Scientist: The target is a response regulator receiver protein from Sediminispirochaeta, possibly just one domain of it: MQTFILVEPNELFRLGLTLLFRSVGCEVFPVSSGGAAVALMYSREFYDGILMNSNLRTGVNAADAVSMIRSFSQVPILLFDATFHVRPYDSFCCESMPF

The starting binder is a nanobody: DVQLVESGGGLVQAGGSLRLSCAASGFTFSDYSMYWGRQAPGKGREWVSGIPRDGGPTAYASSVKGRFTISRDNAKNTLYLQMNNLKPEDTALYYCVKYDYDGYYNPGDPDDYAYWGQGTQVTVSS

Folding the sequences together gives this model.
């Protein structure tokens, strides 16, 4: 079973994506911020990937969240946006996602 | 009662340094990862740096990486942020943050489980 952190600030999108991933057999840990994602990673050592909205909120983008995660982890990160345009941040895991 | 008291802020010229401290009480400090956040005028709160409970691998936002160093002293229940080569865009209210969310047992918005101190002001003049 694949296990992901989902970083999505919008509550309805976060819930909808969580339910979608769970319906295909993934374990999903939804959070609304990059800091919360780092907190989860500090409390649990292993995730198969991170799914992150490229636009986290006004005045904040995913680059700082990715920088914090990359300070200590090489976990695959997949960026997406509101049009569901999906980009691997590091170009290594995009086709392995169940979407 | 969780208390987080930040100190060490002030006015400094660009290129200067400051060291922030956060005195923690009301919980077992060594059991928790700790964070620094900041809020600049007209902007939302943002995460700056994090450190796991044992002082292991630290995390930094790209805007501060190479300039800021987070550390902790679990014997003194104190979190630190060494800030070097300060820039005017570092001007903000800096917060010590305790995060109490594990994803399994905490329903609702994960950010509701973050405890933020009162903050210490850092002002960097050009």

Where does it sit?

Colleague: Numbering sequentially along each chain, it covers the target's helical surface around A39, Y42, D64 and M68, reaching to V31, S32 and F72. All three CDRs and some framework take part. The structures here are predictions, and every effect on binding is computed from them rather than measured.

Scientist: What happens with Y35W and D111Q in the binder?

Colleague: The calculation strongly disfavors them. Y35 in CDR1 rests against target V38, A39 and Y42, while D111 in CDR3 hydrogen-bonds to target S32 and S33. The variant has no reliable placement. A bulkier ring or a longer, neutral side chain could each be responsible.

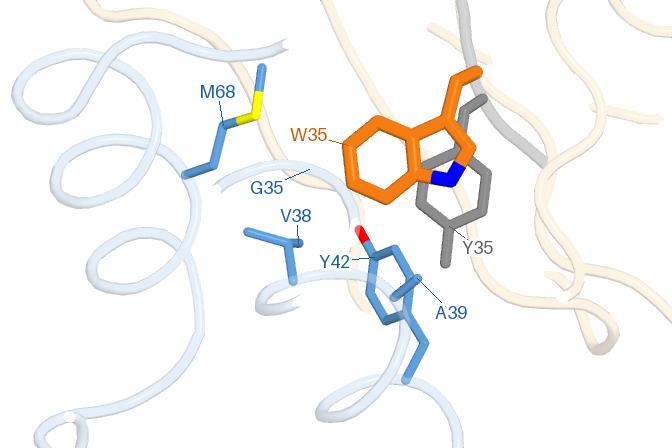
Y35W near target V38, A39 and Y42, with the old side chain gray, the new one orange and target residues blue. In every panel, a dashed line is a polar contact in that particular model; only those that persist from model to model count as bonds in the text.

Scientist: And Y99F with Y104D?

Colleague: Predicted binding is about the same, so the start remains the running best. Both lie in CDR3. Without the hydroxyl, F99 still touches target A36 and A39 and adds G35, while position 104 makes no lasting contact either way. Elsewhere, hydrogen bonds from binder D109 to target S32 and binder D111 to target S33 disappear.

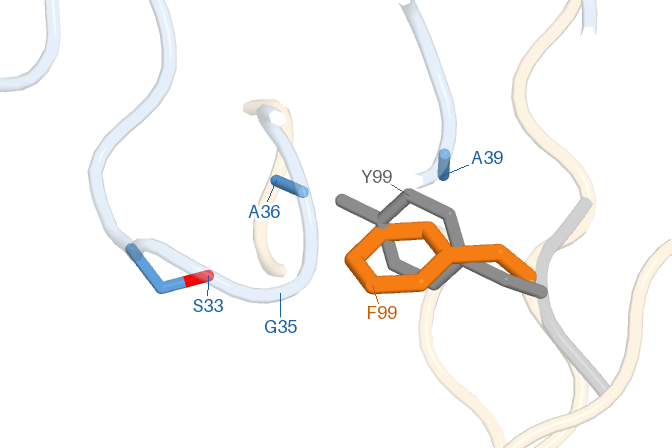
Y99F beside target G35, A36 and A39.

Scientist: How do D102N and P110T fare?

Colleague: They are predicted to bind worse. Position 102 in CDR3 has no stable contact before or after. P110 lies against target V31, but threonine only grazes target R14 and S32. The binder shifts, gaining CDR3 contacts while its A59 leaves target F72. Proline's rigid ring may help hold the loop.

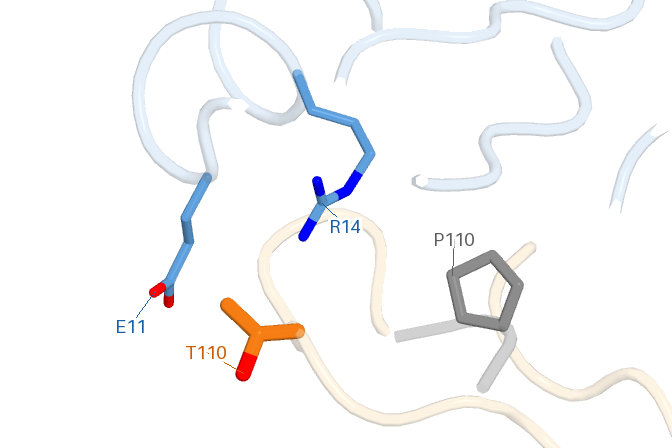
P110T near target E11 and R14, with the old binder overlaid on the new pose.

Scientist: What about Y35G and Y104R?

Colleague: That pair is computed to be very unfavorable, with no dependable binding mode. Y104 has no persistent target contact to lose, so I suspect the glycine, which removes the ring covering target V38, A39 and Y42.

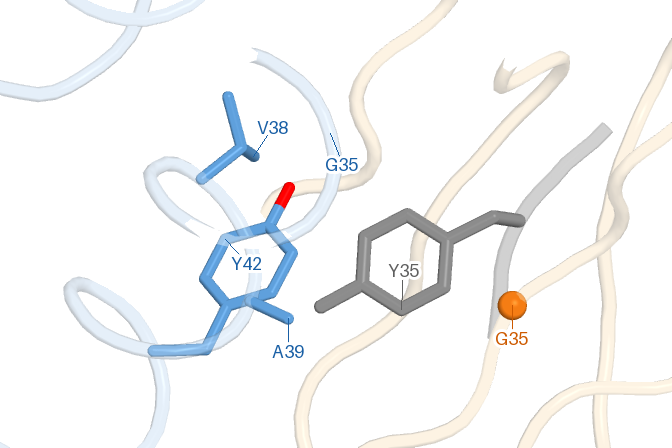
Y35G by target V38, A39 and Y42.

Scientist: Suppose P52S accompanies Y99F.

Colleague: Predicted binding is far worse, and the pose becomes uncertain. P52 in CDR2 presses against target Y42, a nonpolar contact that serine would struggle to replace. Since Y99F is tolerated alongside Y104D, P52S looks the likelier cause.

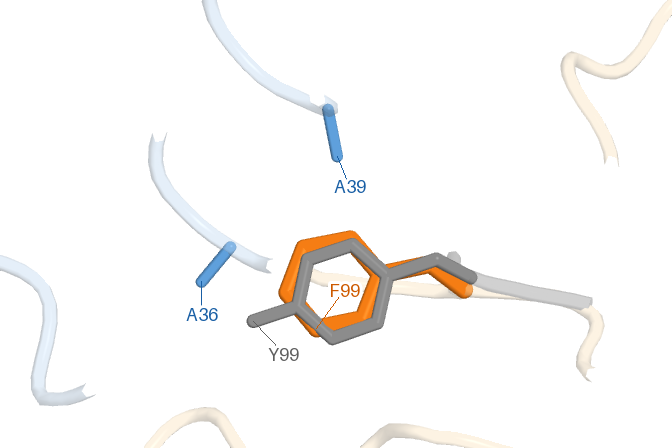
Y99F near target A36 and A39, overlaid on the earlier pose.

Scientist: What do I51L and P57L do?

Colleague: They are favored by the calculation and give the new running best. In CDR2, position 51 still only brushes target Y42, and L57 keeps proline's backbone hydrogen bond to Y42 and packing against target F72. The gains are in the framework: binder K43 meets target G59, binder E46 meets target V60, and binder G44 forms a backbone hydrogen bond with target T58. Binder S33, Y99 and P110 give up some packing. Perhaps a more flexible CDR2 lets the framework settle closer, though neither change can be credited alone.

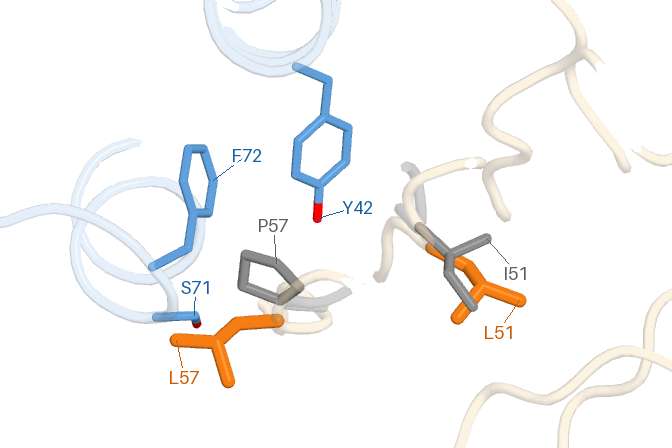
P57L and I51L with target Y42, S71 and F72.

Scientist: On that background, how about Y35K and D54Y?

Colleague: The variant is heavily disfavored by the calculation and finds no convincing pose. D54 in CDR2 has no regular target partner. Lysine replaces the ring against target A39 and Y42 with a flexible, charged chain, probably a poor match for that nonpolar patch.

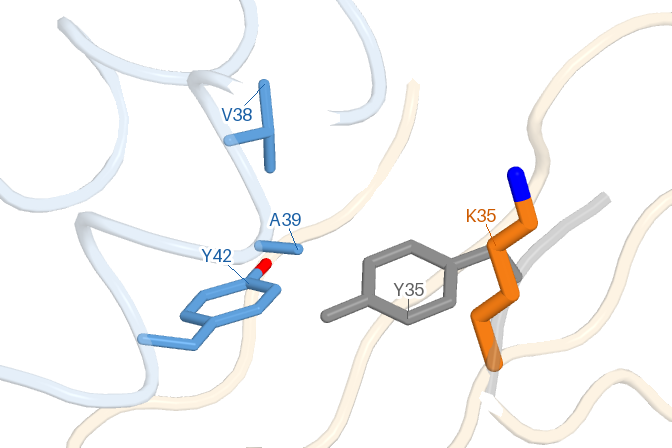
Y35K next to target V38, A39 and Y42.

Scientist: And Y35S with D111G?

Colleague: These are predicted to bind much worse, without a trustworthy complex. Serine is too short to mimic the ring on target A39 and Y42, and glycine has no carboxylate for target S32 and S33. Either loss might suffice.

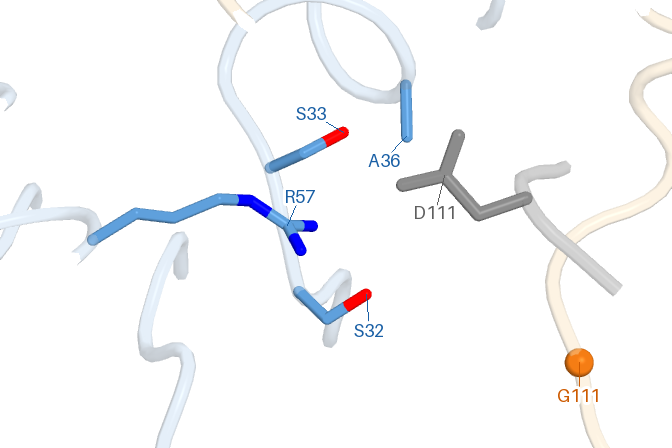
D111G near target S32 and S33, overlaid on the earlier pose.

Scientist: What comes of Y35N and A59V?

Colleague: They are computed to be highly unfavorable, and the placement is unresolved. Besides trading the ring at 35 for a small amide, the variant enlarges A59 in CDR2. That alanine packs against target M68 and F72 while its backbone hydrogen-bonds to target Y42, so a branched side chain may crowd the spot.

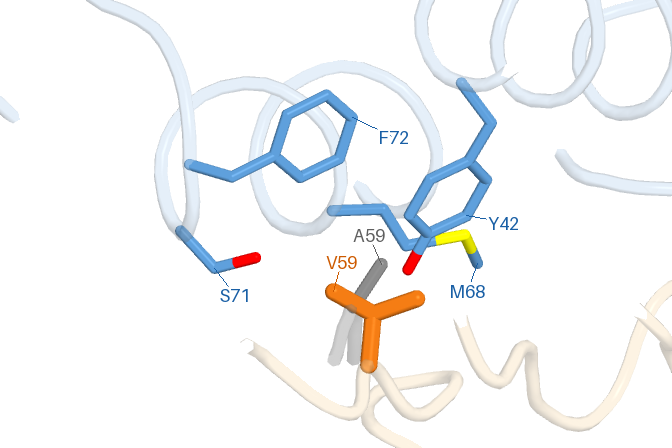
A59V among target Y42, M68, S71 and F72.

Scientist: How does Y99F do with D109N?

Colleague: The calculation disfavors it by a wide margin. F99 keeps target A39 and adds A36. In CDR3, D109 touches target V31 and hydrogen-bonds to S32, including its backbone, whereas asparagine merely skims target R14 and S32. Binder P110 also moves from target A39 and L40 to V31. The missing charge may unsettle the loop.

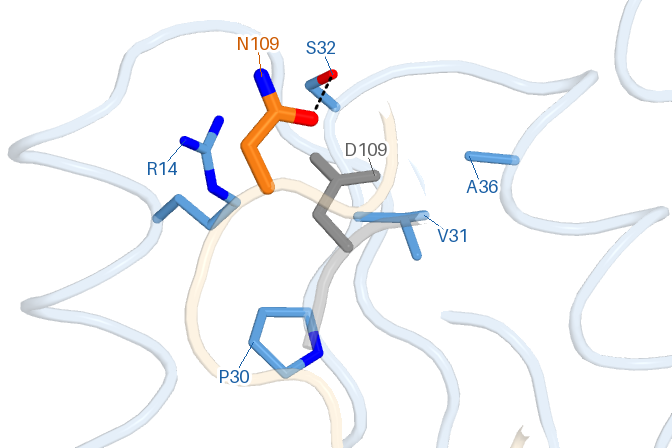
D109N near target R14, V31 and S32.

Scientist: And Y99M with D109Y?

Colleague: Predicted binding falls sharply, with no credible pose. Methionine removes the ring against target A39, and tyrosine puts a large, neutral group where aspartate bonds to target S32. Their effects can't be separated.

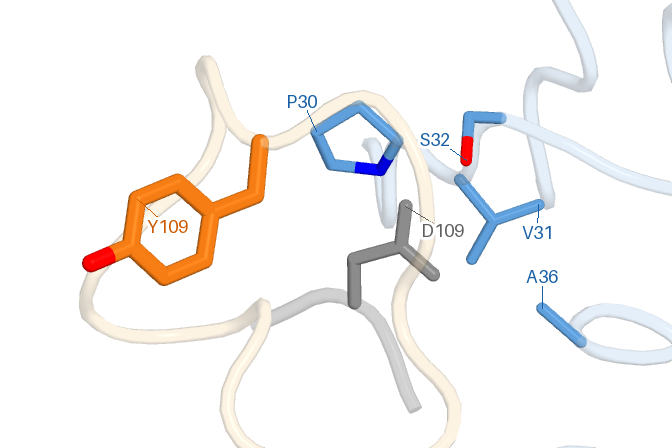
D109Y near target V31 and S32, overlaid on the earlier pose.

Scientist: What about T58S and D109E?

Colleague: This variant is predicted to bind better and becomes the running best. Binder position 58, in CDR2, stays in faint contact with target Y42 and S71. E109 gives up the bonds to target S32 and only grazes P30. Binder W47 moves from target S33 to A36, and binder P110 from target A36 and A39 to V31. The contacts don't explain the gain. Evidently position 109 can do without those bonds here, and its retained charge may matter more.

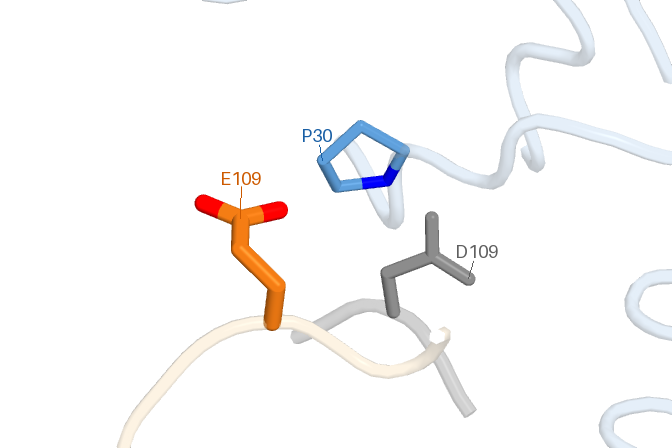
D109E beside target P30, with the old binder overlaid on the new pose.

Scientist: From there, what do Y35V and P52E give?

Colleague: A result computed to be very unfavorable, with no settled pose. Both original residues lean on target Y42. Valine is nonpolar but lacks tyrosine's reach, and glutamate brings a charge toward the target's ring, so both could hurt.

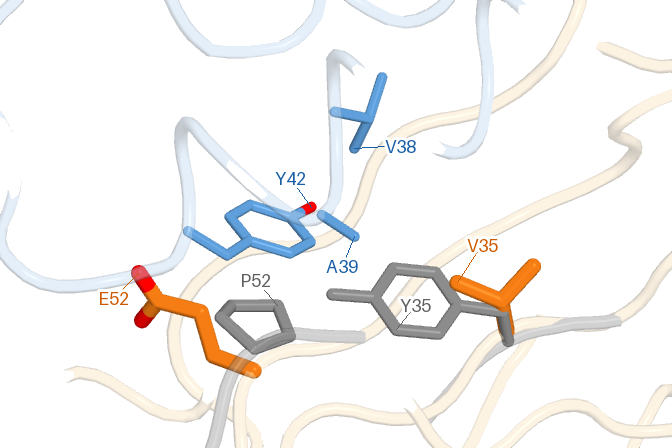
Y35V and P52E near target V38, A39 and Y42, overlaid on the earlier pose.

Scientist: And S58T with Y99F?

Colleague: They are strongly disfavored by the calculation, and the complex is uncertain. Binder S58 hardly meets target Y42 and S71, while Y99 now lies against target A39 and L40. Threonine and phenylalanine are each tolerated in an earlier design, so the background may matter, but the contacts offer no clear cause.

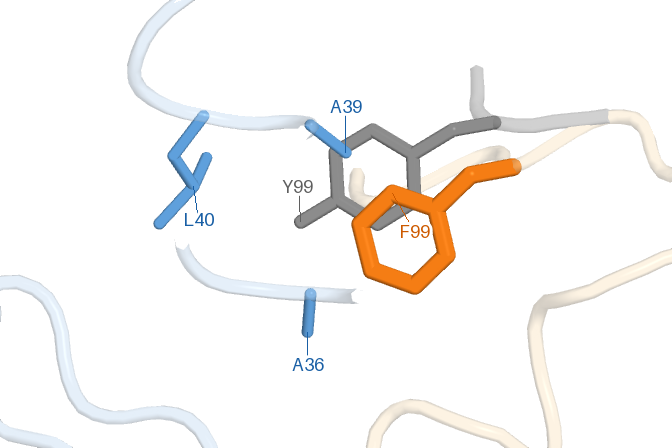
Y99F by target A36, A39 and L40.

Scientist: How do L57Y and G103A compare?

Colleague: They are predicted to bind far worse. Yet Y57 keeps the backbone bond to target Y42 and the packing on F72, and A103 in CDR3 firms up a glancing contact with target F29. The contacts don't account for the drop.

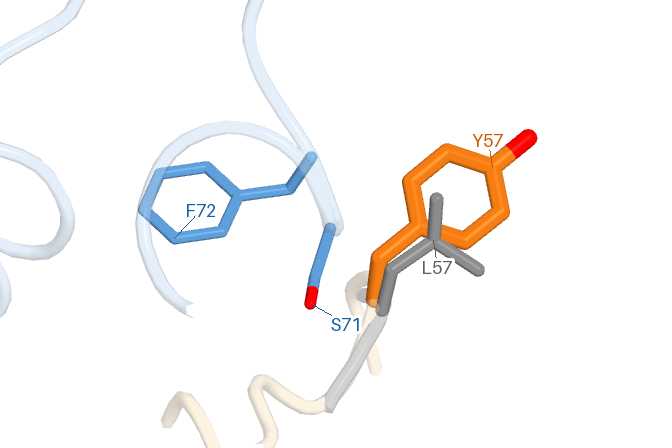
L57Y next to target S71 and F72.

Scientist: What of S33N and D111E?

Colleague: The calculation disfavors them severely, leaving no reliable pose. Binder S33 in CDR1 only brushes target Y42, but D111 hydrogen-bonds to both the side chain and backbone of target S32. Glutamate keeps the charge, though its extra length may spoil that geometry.

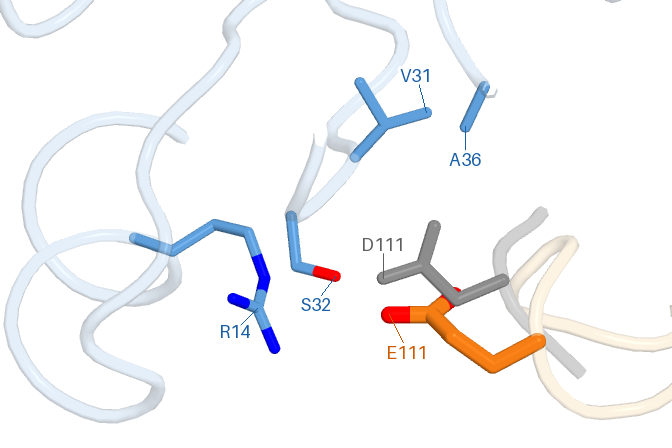
D111E near target V31 and S32, overlaid on the earlier pose.

Scientist: And Y35I with S58D?

Colleague: Predicted binding is much worse, with no well-defined placement. Isoleucine lacks the flat face that Y35 offers target A39 and Y42, and aspartate adds a charge beside target Y42 and S71. Either could contribute.

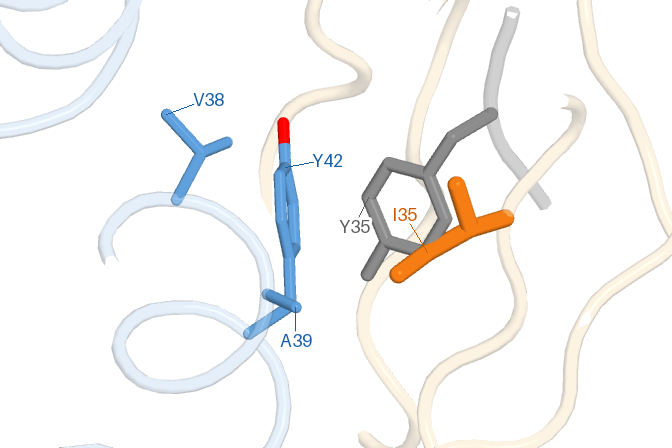
Y35I against target V38, A39 and Y42.

Scientist: Which design comes out best overall?

Colleague: The one carrying I51L, P57L, T58S and D109E. It is predicted to bind far better than the start, with a confidently modelled interface: DVQLVESGGGLVQAGGSLRLSCAASGFTFSDYSMYWGRQAPGKGREWVSGLPRDGGLSAYASSVKGRFTISRDNAKNTLYLQMNNLKPEDTALYYCVKYDYDGYYNPGEPDDYAYWGQGTQVTVSS

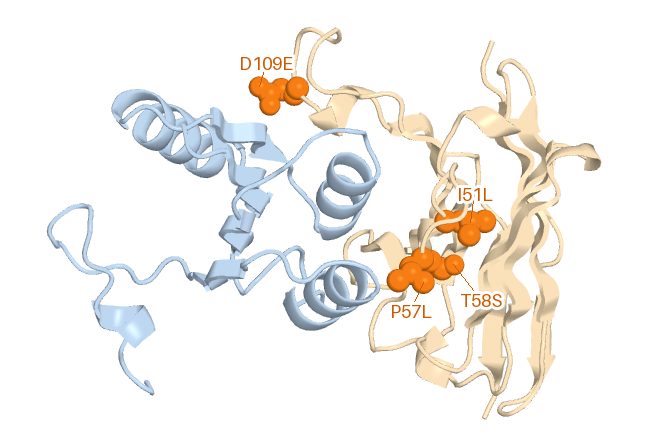
The final complex, with the target pale blue, the binder pale orange and side chains that differ from the start as orange spheres.

Scientist: So what does this target want from a binder?

Colleague: The predictions favor enclosing target Y42 with binder Y35, P52 and the CDR2 backbone, and covering target M68 and F72 with nonpolar side chains: W47, L57 and a small A59. In CDR3, they favor tyrosines at 99 and 101 over target L40, P110 against target V31, a short acidic D111 at target S32, and an acid at 109. The framework contributes too, with binder Y60, S62 and S63 hydrogen-bonding along the target helix from D64 to S71, and binder G44 bonding to target T58.

They argue against replacing binder Y35, whether with something larger, smaller or charged, putting a polar residue at 52, altering D111, or removing the charge at 109. Every change comes paired with another, so these preferences are inferences from recurring patterns.